Tuning a nanobody against a plant acireductone dioxygenase

The surface this nanobody covered in the models was an exposed stretch of beta strand, along with the loops and helices around it, on acireductone dioxygenase 3 from a flowering plant. Every structure and binding effect here was a computational call, based on how a model judged the interface, and none was measured.

Target sequence: MGEVVKDGREEVIQAWYMDDSEEDQRLPHHKDPKEFLSLDKLAELGVLSWRLDADNYETDEDLKKIRESRGYSYMDFCEVCPEKLPNYEVKVKSFFEEHLHTDEEIRYCVAGSGYFDVRDRNEAWIRVWVKKGGMIVLPAGIYHRFTVDSDNYIKAMRLFVGEPVWTPYNRPHDHLPARKEYIDNFVKVNEGGVIDASA

Starting nanobody: QVQLVESGGGLVQPRGSLRLSCAASGFTVSDNNVSWYRQAPGKEREMVSTIKVDGGRTNYSDSVKGRFTISRDNAKNTVYLHMNSLKPEDTAVYYCNARYFNEEPWGQGTQVTVSS

Computed backbone of the complex, before any changes:
Amino acid sequence: MGEVVKDGREEVIQAWYMDDSEEDQRLPHHKDPKEFLSLDKLAELGVLSWRLDADNYETDEDLKKIRESRGYSYMDFCEVCPEKLPNYEVKVKSFFEEHLHTDEEIRYCVAGSGYFDVRDRNEAWIRVWVKKGGMIVLPAGIYHRFTVDSDNYIKAMRLFVGEPVWTPYNRPHDHLPARKEYIDNFVKVNEGGVIDASA
Amino acid sequence: QVQLVESGGGLVQPRGSLRLSCAASGFTVSDNNVSWYRQAPGKEREMVSTIKVDGGRTNYSDSVKGRFTISRDNAKNTVYLHMNSLKPEDTAVYYCNARYFNEEPWGQGTQVTVSS
């Protein structure tokens, strides 16, 4: 029997295929039975992840190394909760509209938790649950959406290369160069969708 | 709900000093970049100083470098502008501004007048 190596990132980031329920977006939406996927499989879609020391982010050398190697020179915080975000329900619905950005989306949960949903190559929704200590990077051009979970609270560090451009492009925006590059790098590379891509 | 309130302006003689305050409510000043701007009569609003989230790093326009200091008191949720060696050309309405989500809340401003 082979040794199973525990992925320490799974203490703060878990991913699963979503059911097709239209119930409250803040519910987990697990299939029955639950259908988890590894963070390495998520990385095949271009989604990167780390477990970091959120209590000590100001002095965390691992965070510093990530920022330096990837050029994340900009930083701020975003706190999503009913008490602190004006027009909370409107904004939470807006975050949940499926969209892409032409730059990476880099979010590091320093308190609370939330869901980042992404599509797999077959257009199935994957829900990524990010808790305190979890950092994820969504690649430019990936269609995604965000919601808080039923605790209605997340505080996230937002990172960016240079001055941020937060513009969302609601689906469909398949003509954008960032979308075409995402498809080439992460969808057409895999053999399952090849007829259109000629791999 | 999100609000910035400037205070501490007034009339001061040349080479004098003032401390401006920017008190925030509805959001945390240490989570956001906060800047001081000023607008003299008939001129465009110009950046004076910024305090960044990242390490509390500060930036100053050339016209105020060495004379003004920006600081933050997280317990009071307040950003300060310490102005020393004031000159008549520093006369302006001073505004604080933050980048909060996709918004840029502004205060209503506080008048600084440096008499000649």

Numbering runs sequentially along each chain, with no antibody scheme applied. Each round changed the best nanobody so far, called the template, and was compared with it.

In round 1, binding after T28D was predicted to be about the same. The CDR1 threonine had no consistent partner. Aspartate formed a salt bridge with target K84 but also sat near the like charge of target E79, and elsewhere nanobody N102 lost its contact with target W166. The gain and the costs may have cancelled, and the template stayed as it was.

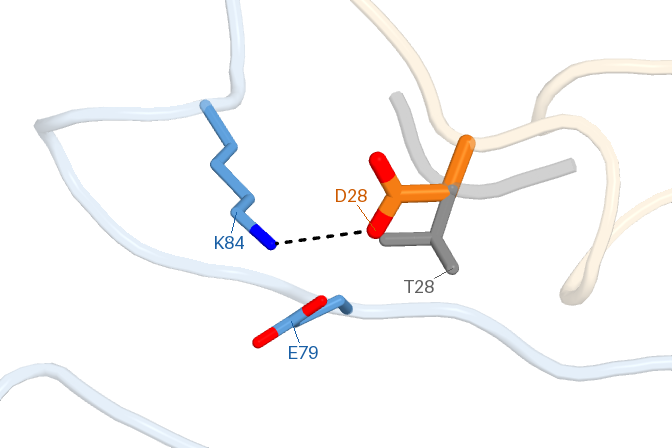
T28D beside target E79 and K84, with the old side chain gray, the new one orange and target residues blue. These views use one predicted model apiece and draw its polar contacts as dashes; a bond that most other predictions lack is treated as absent in the text.

Round 2 tried D31G, and the computed effect was strongly unfavorable for binding. This CDR1 aspartate had rested against target F77, hydrogen bonded to it backbone to backbone, and formed a salt bridge with target K155, despite having target E79 nearby. With glycine, the nanobody could not be placed reliably. Glycine removes the charge and loosens the backbone, so it may have undermined both kinds of attachment.

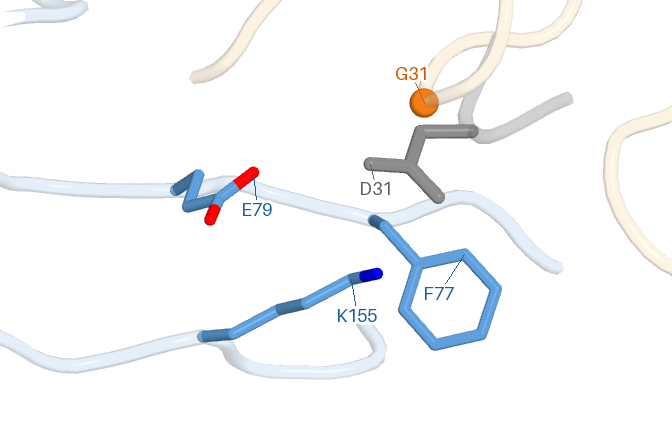
D31G with target F77, E79 and K155.

The changes in round 3 were T28S+D54N, and the predicted verdict was heavily destabilizing. No dependable binding arrangement emerged. D54 in CDR2 had paired with target R67 and leaned on target M75, and asparagine has a similar shape without the charge. Since T28 had no regular contact, the lost salt bridge was the likelier cause, though neither change was tested alone.

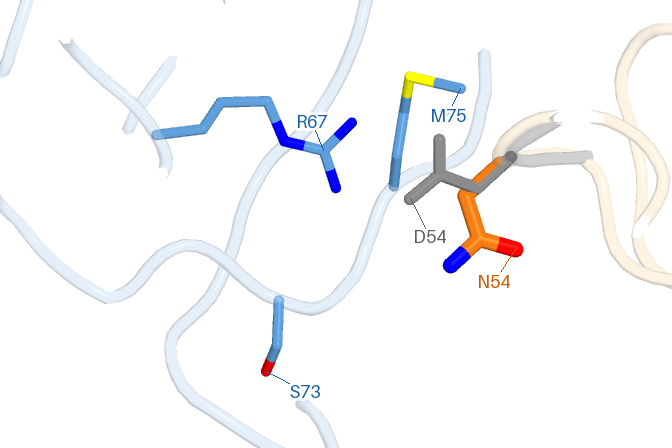
D54N near target R67, S73 and M75, with the variant overlaid on the template's pose.

Predicted binding after N32H+N102D in round 4 was essentially unchanged. In CDR1, N32 had only grazed target F77, and histidine grazed target D76 as well. In CDR3, aspartate gave up the contact N102 had with target W166 and merely brushed target R158. Putting an acid near that arginine did not produce a salt bridge, and the pair was not kept.

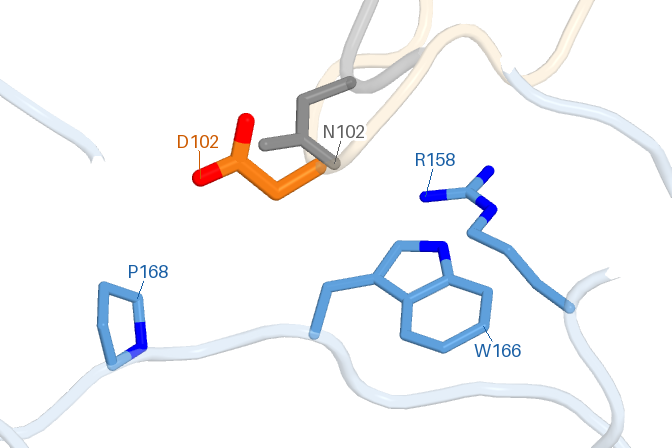
N102D with target R158, W166 and P168.

For V53M in round 5, the modelled effect on binding was very unfavorable. This CDR2 valine had sat against M75, D76 and F77 on the target strand, whereas the methionine variant had no trustworthy pose. Both residues are hydrophobic, so shape was the probable issue: a short, branched side chain can fit where a long, flexible one cannot.

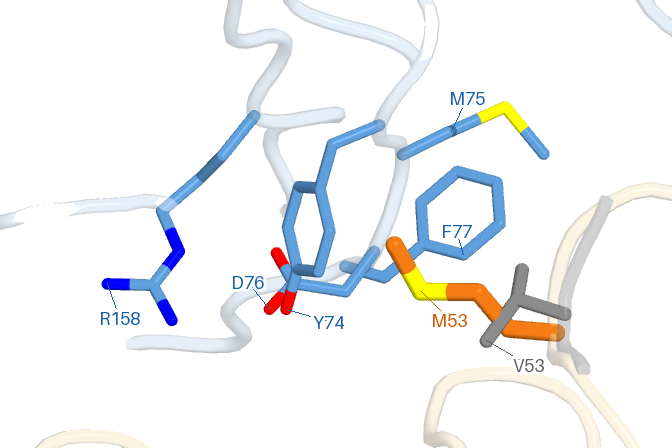
V53M overlaid on the template's pose, with target Y74, M75, D76, F77 and R158.

Round 6 brought V53M+Y100L, with a computed verdict of destabilizing. Besides replacing the same valine, it removed a CDR3 tyrosine that had hydrogen bonded to the backbone of target K84 and lain against target P86. Leucine has neither the hydroxyl nor the ring. The drop was smaller than with V53M alone, but both placements were uncertain, so this was thin evidence that leucine helped.

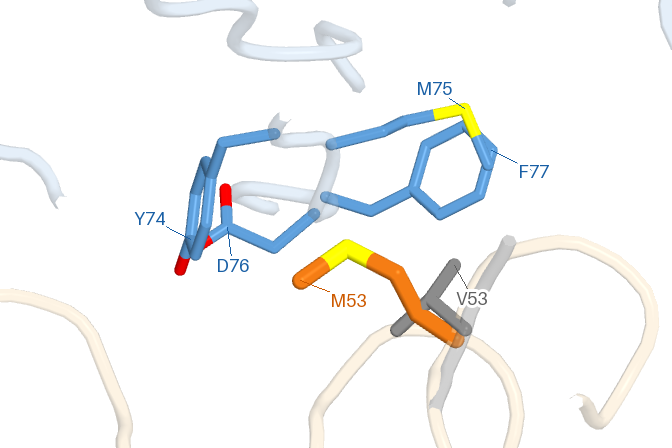
V53M overlaid on the template's pose, beside target Y74, M75, D76 and F77.

Binding after E104R in round 7 was predicted to be much stronger. Neither glutamate nor arginine at this CDR3 position kept any contact with the target, although nanobody R99 newly settled against target Y74. The contacts did not really explain a gain this large. Reversing the charge might have altered the loop's conformation or suited the target's overall negative charge. E104R became part of the template.

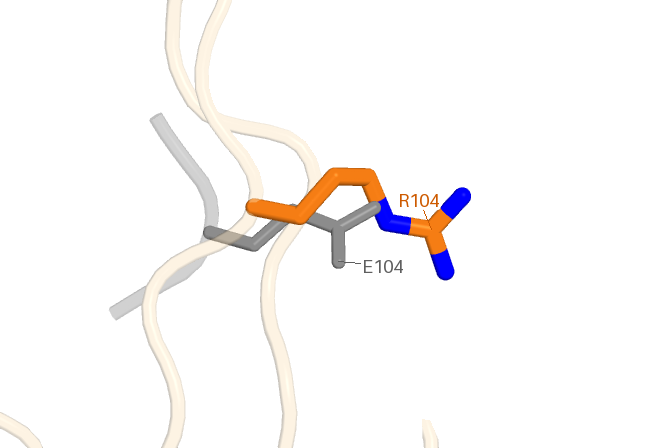
E104R, with no target residue close enough to be drawn.

Round 8 tried G26S+D31Q, and the computed effect was sharply unfavorable. G26 in CDR1 had only skimmed target K84, while D31 had held target F77 and K155. The variant had no convincing placement. Glutamine is longer than aspartate and cannot form the salt bridge, so position 31 was the natural suspect, in line with the glycine result.

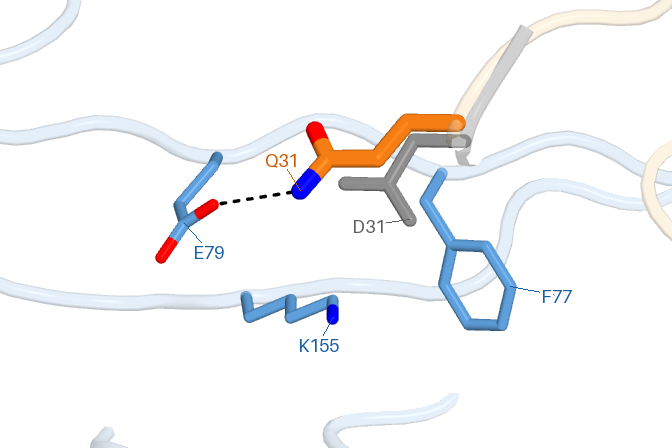
D31Q with target F77, E79 and K155.

The changes in round 9 were D54Q+F101L, and the predicted verdict was severely destabilizing. F101 in CDR3 had nestled among target C78, V80, L85 and F95, with a backbone hydrogen bond to target R158. Leucine would fill less of that hydrophobic patch, and glutamine at 54 would give up the charge pairing with target R67. Either could have explained why the pose became unreliable.

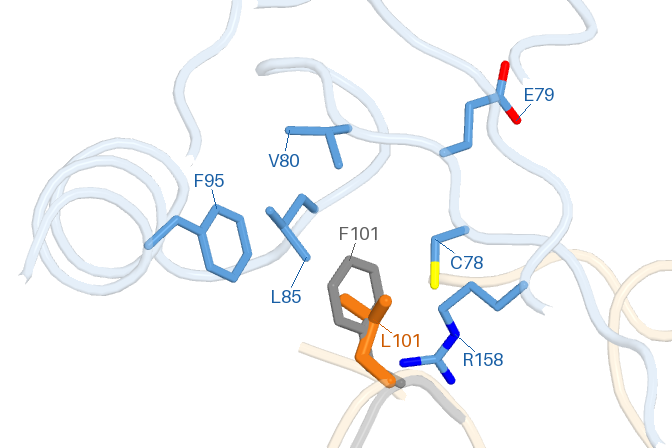
F101L overlaid on the template's pose, among target C78, V80, L85, F95 and R158.

In round 10, binding after G26W+T28V+D31N+D54F was expected to be far weaker. The model found no secure arrangement. The variant removed the acids that had paired with target K155 and R67, and it put hydrophobic groups at the CDR1 fringe, where G26 and T28 had done little. The lost charges were a plausible cause, but no single change could be blamed.

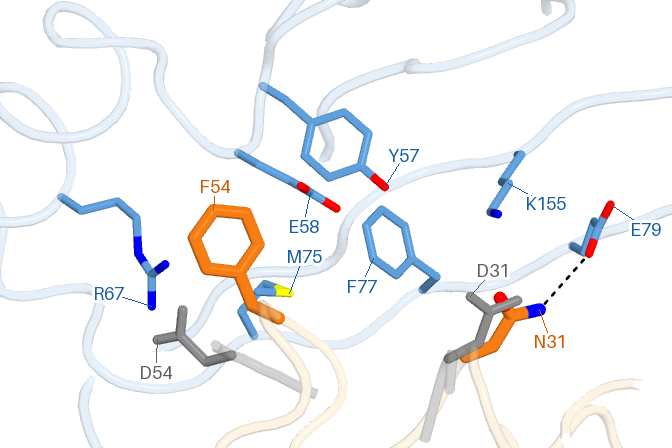
D31N and D54F, with target residues including R67, M75, F77, E79 and K155.

For V53A+R99E in round 11, the modelled effect was strongly unfavorable, with no clear binding pose. Alanine offered less surface than the valine that had touched target D76 and F77. R99 in CDR3 had formed a salt bridge with target E163 and lain against target Y74 and P164, so glutamate there would set one acid against another. Both changes could have contributed.

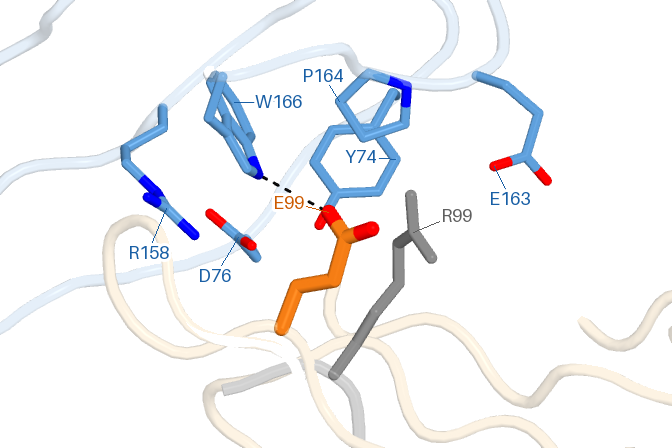
R99E with target Y74, D76, R158, E163, P164 and W166.

Round 12 brought N33P+D54E, with a computed verdict of stabilizing for binding. N33 in CDR1 had been only loosely in touch with target Y74 and M75, whereas proline sat properly against Y74. Glutamate at 54 preserved the salt bridge to target R67 and the contact with M75. Proline's nonpolar ring may have suited the tyrosine, though the longer acid could also have helped. Both changes joined E104R in the template.

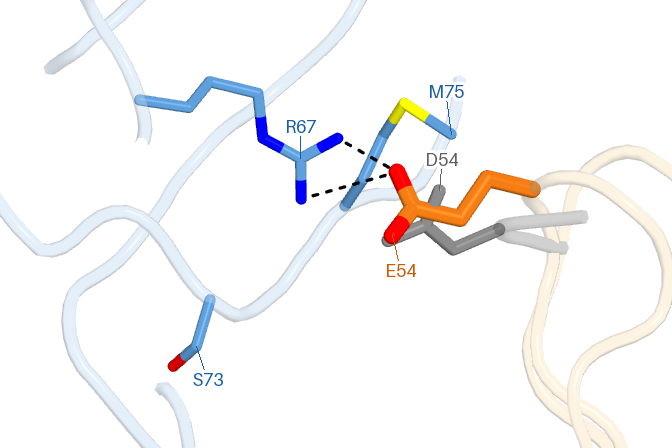
D54E with target R67, S73 and M75.

Binding after P33S in round 13 was predicted to be much weaker. Proline's contact with target Y74 disappeared, and serine found no steady partner. Because this change came alone, it showed that proline mattered in this template, perhaps by covering the tyrosine or by stiffening CDR1.

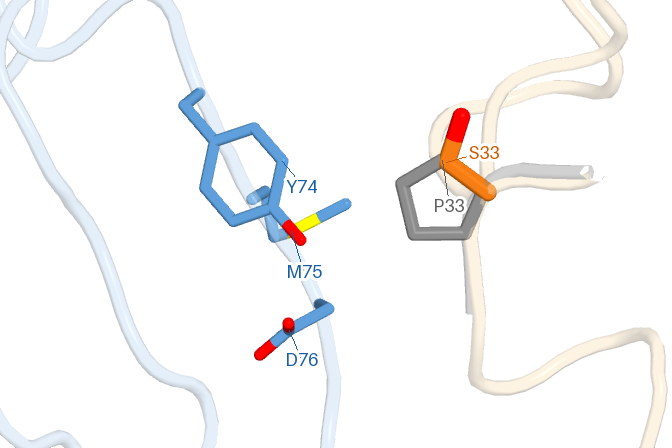
P33S beside target Y74, M75 and D76.

Round 14 tried N102F, and the computed effect was highly unfavorable. In this template the CDR3 asparagine had hydrogen bonded to target R158 while resting on target W166. Phenylalanine kept the W166 contact and reached target F95, but could not make the hydrogen bond. Since aspartate had been tolerated without that bond in round 4, the ring's bulk or nonpolar character may have been the larger problem.

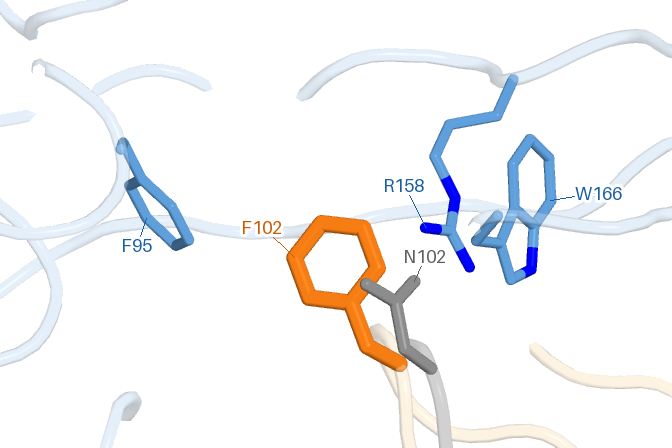
N102F with target F95, R158 and W166.

The changes in round 15 were D31Y+E54Q+R99Y+F101W, and the predicted verdict was heavily destabilizing. The first three removed the charges that had paired with target K155, R67 and E163, respectively. Tryptophan also demanded more room where F101 had fitted against target C78, V80 and L85. With so much altered and no credible pose, the individual effects could not be separated.

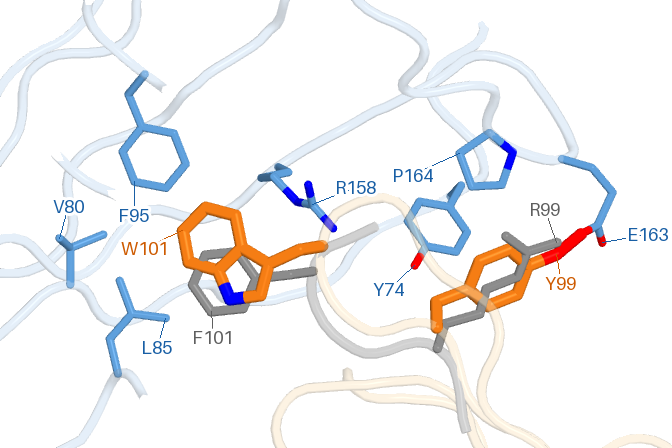
F101W and R99Y, with target residues including Y74, V80, L85, F95 and E163.

Predicted binding after P33N+R57S in round 16 was far weaker. Restoring asparagine reduced the contact with target Y74 to a glancing one, with a similar touch on target M75. Neither arginine nor serine at 57 in CDR2 engaged the target consistently. Losing proline fitted the round 13 result, although an indirect cost from removing the arginine remained possible.

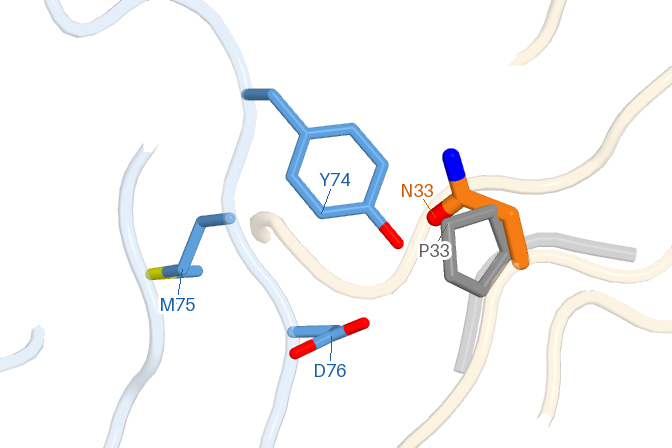
P33N beside target Y74, M75 and D76.

For G26S+P33S+K52Y+G55K in round 17, the modelled effect was favorable for binding. K52 in CDR2 had lacked a partner, but tyrosine lay against target Y74 and E163 and hydrogen bonded to E163. Serine 33 now both touched and hydrogen bonded to Y74. S26 only brushed target K84 and P86, and K55 in CDR2 made no lasting contact.

Elsewhere, nanobody R57 gained a hydrogen bond to the backbone of target S73, and nanobody Y100 met target L85. In exchange, nanobody R99 left target Y74, and the hydrogen bonds from nanobody F101 to target W166 and from nanobody N102 to target R158 were lost. P33S alone had fared badly, so its value evidently depended on the accompanying changes. Y52 may have held the target tyrosine where serine could reach it, but that was not isolated. All four changes entered the template.

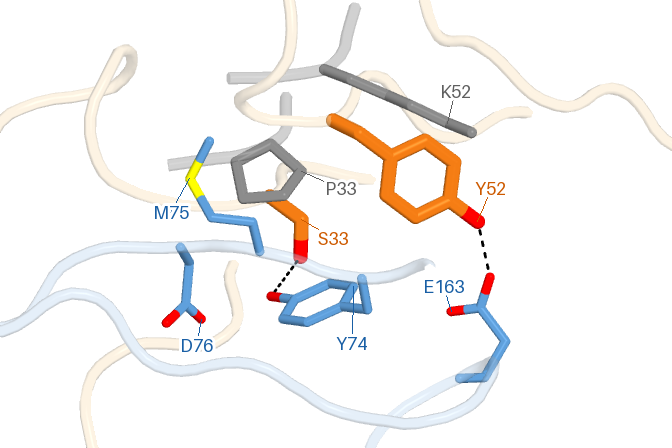
P33S and K52Y with target Y74, M75, D76 and E163.

Round 18 brought R99G, with a computed verdict of destabilizing. The CDR3 arginine's salt bridge to target E163 and its contact with target P164 gave way to faint touches on target D76 and R158. Nanobody F101 also lost its backbone hydrogen bond to R158, suggesting that the arginine had helped hold the loop in shape. The change was not kept.

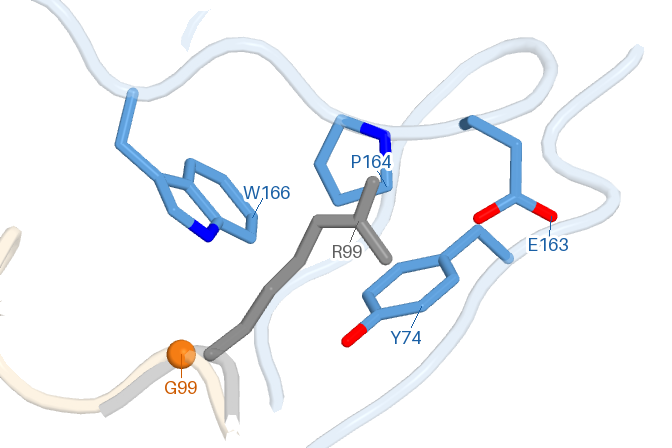
R99G with target Y74, E163, P164 and W166.

The best design overall was the round 17 template, which differed from the start by G26S+N33S+K52Y+D54E+G55K+E104R. It was predicted to bind far better than the starting nanobody, and its interface was modelled with confidence.

Final nanobody: QVQLVESGGGLVQPRGSLRLSCAASSFTVSDNSVSWYRQAPGKEREMVSTIYVEKGRTNYSDSVKGRFTISRDNAKNTVYLHMNSLKPEDTAVYYCNARYFNERPWGQGTQVTVSS

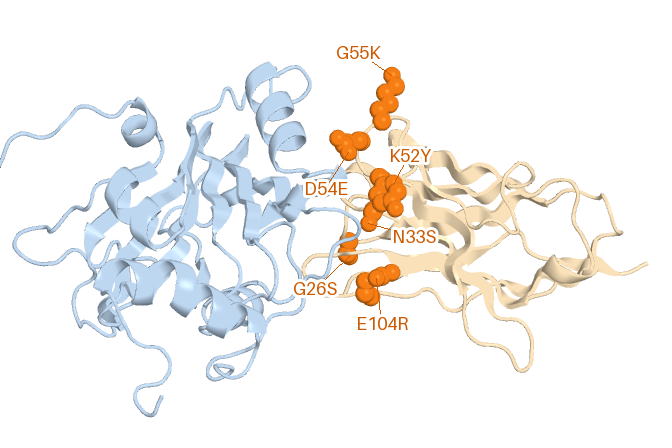
The final complex, with the target pale blue, the nanobody pale orange and side chains that differ from the start as orange spheres.

Taken together, the predictions favored a nanobody that gripped the target strand from S73 to V80, with matched charges around it. That meant aspartate at 31 for target F77 and K155, an acid at 54 for target R67, and arginine at 99 for target E163. They also favored compact valine at 53 against the strand and phenylalanine at 101 in the hydrophobic patch, although the evidence at 54 and 101 came only from combined changes.

Target Y74 was best served by proline at 33, or by serine in the combination that included tyrosine at 52. In CDR3, the favored design kept Y100 against target L85, a small polar residue at 102 beside target W166, and E103 paired with target K91, a pairing that was never tested. Arginine was preferred to glutamate at 104 despite making no direct contact. The things to avoid, by these predictions, were removing the paired charges, resizing the side chain at 53, putting a bulky ring at 102, and giving up proline at 33 without other support for target Y74.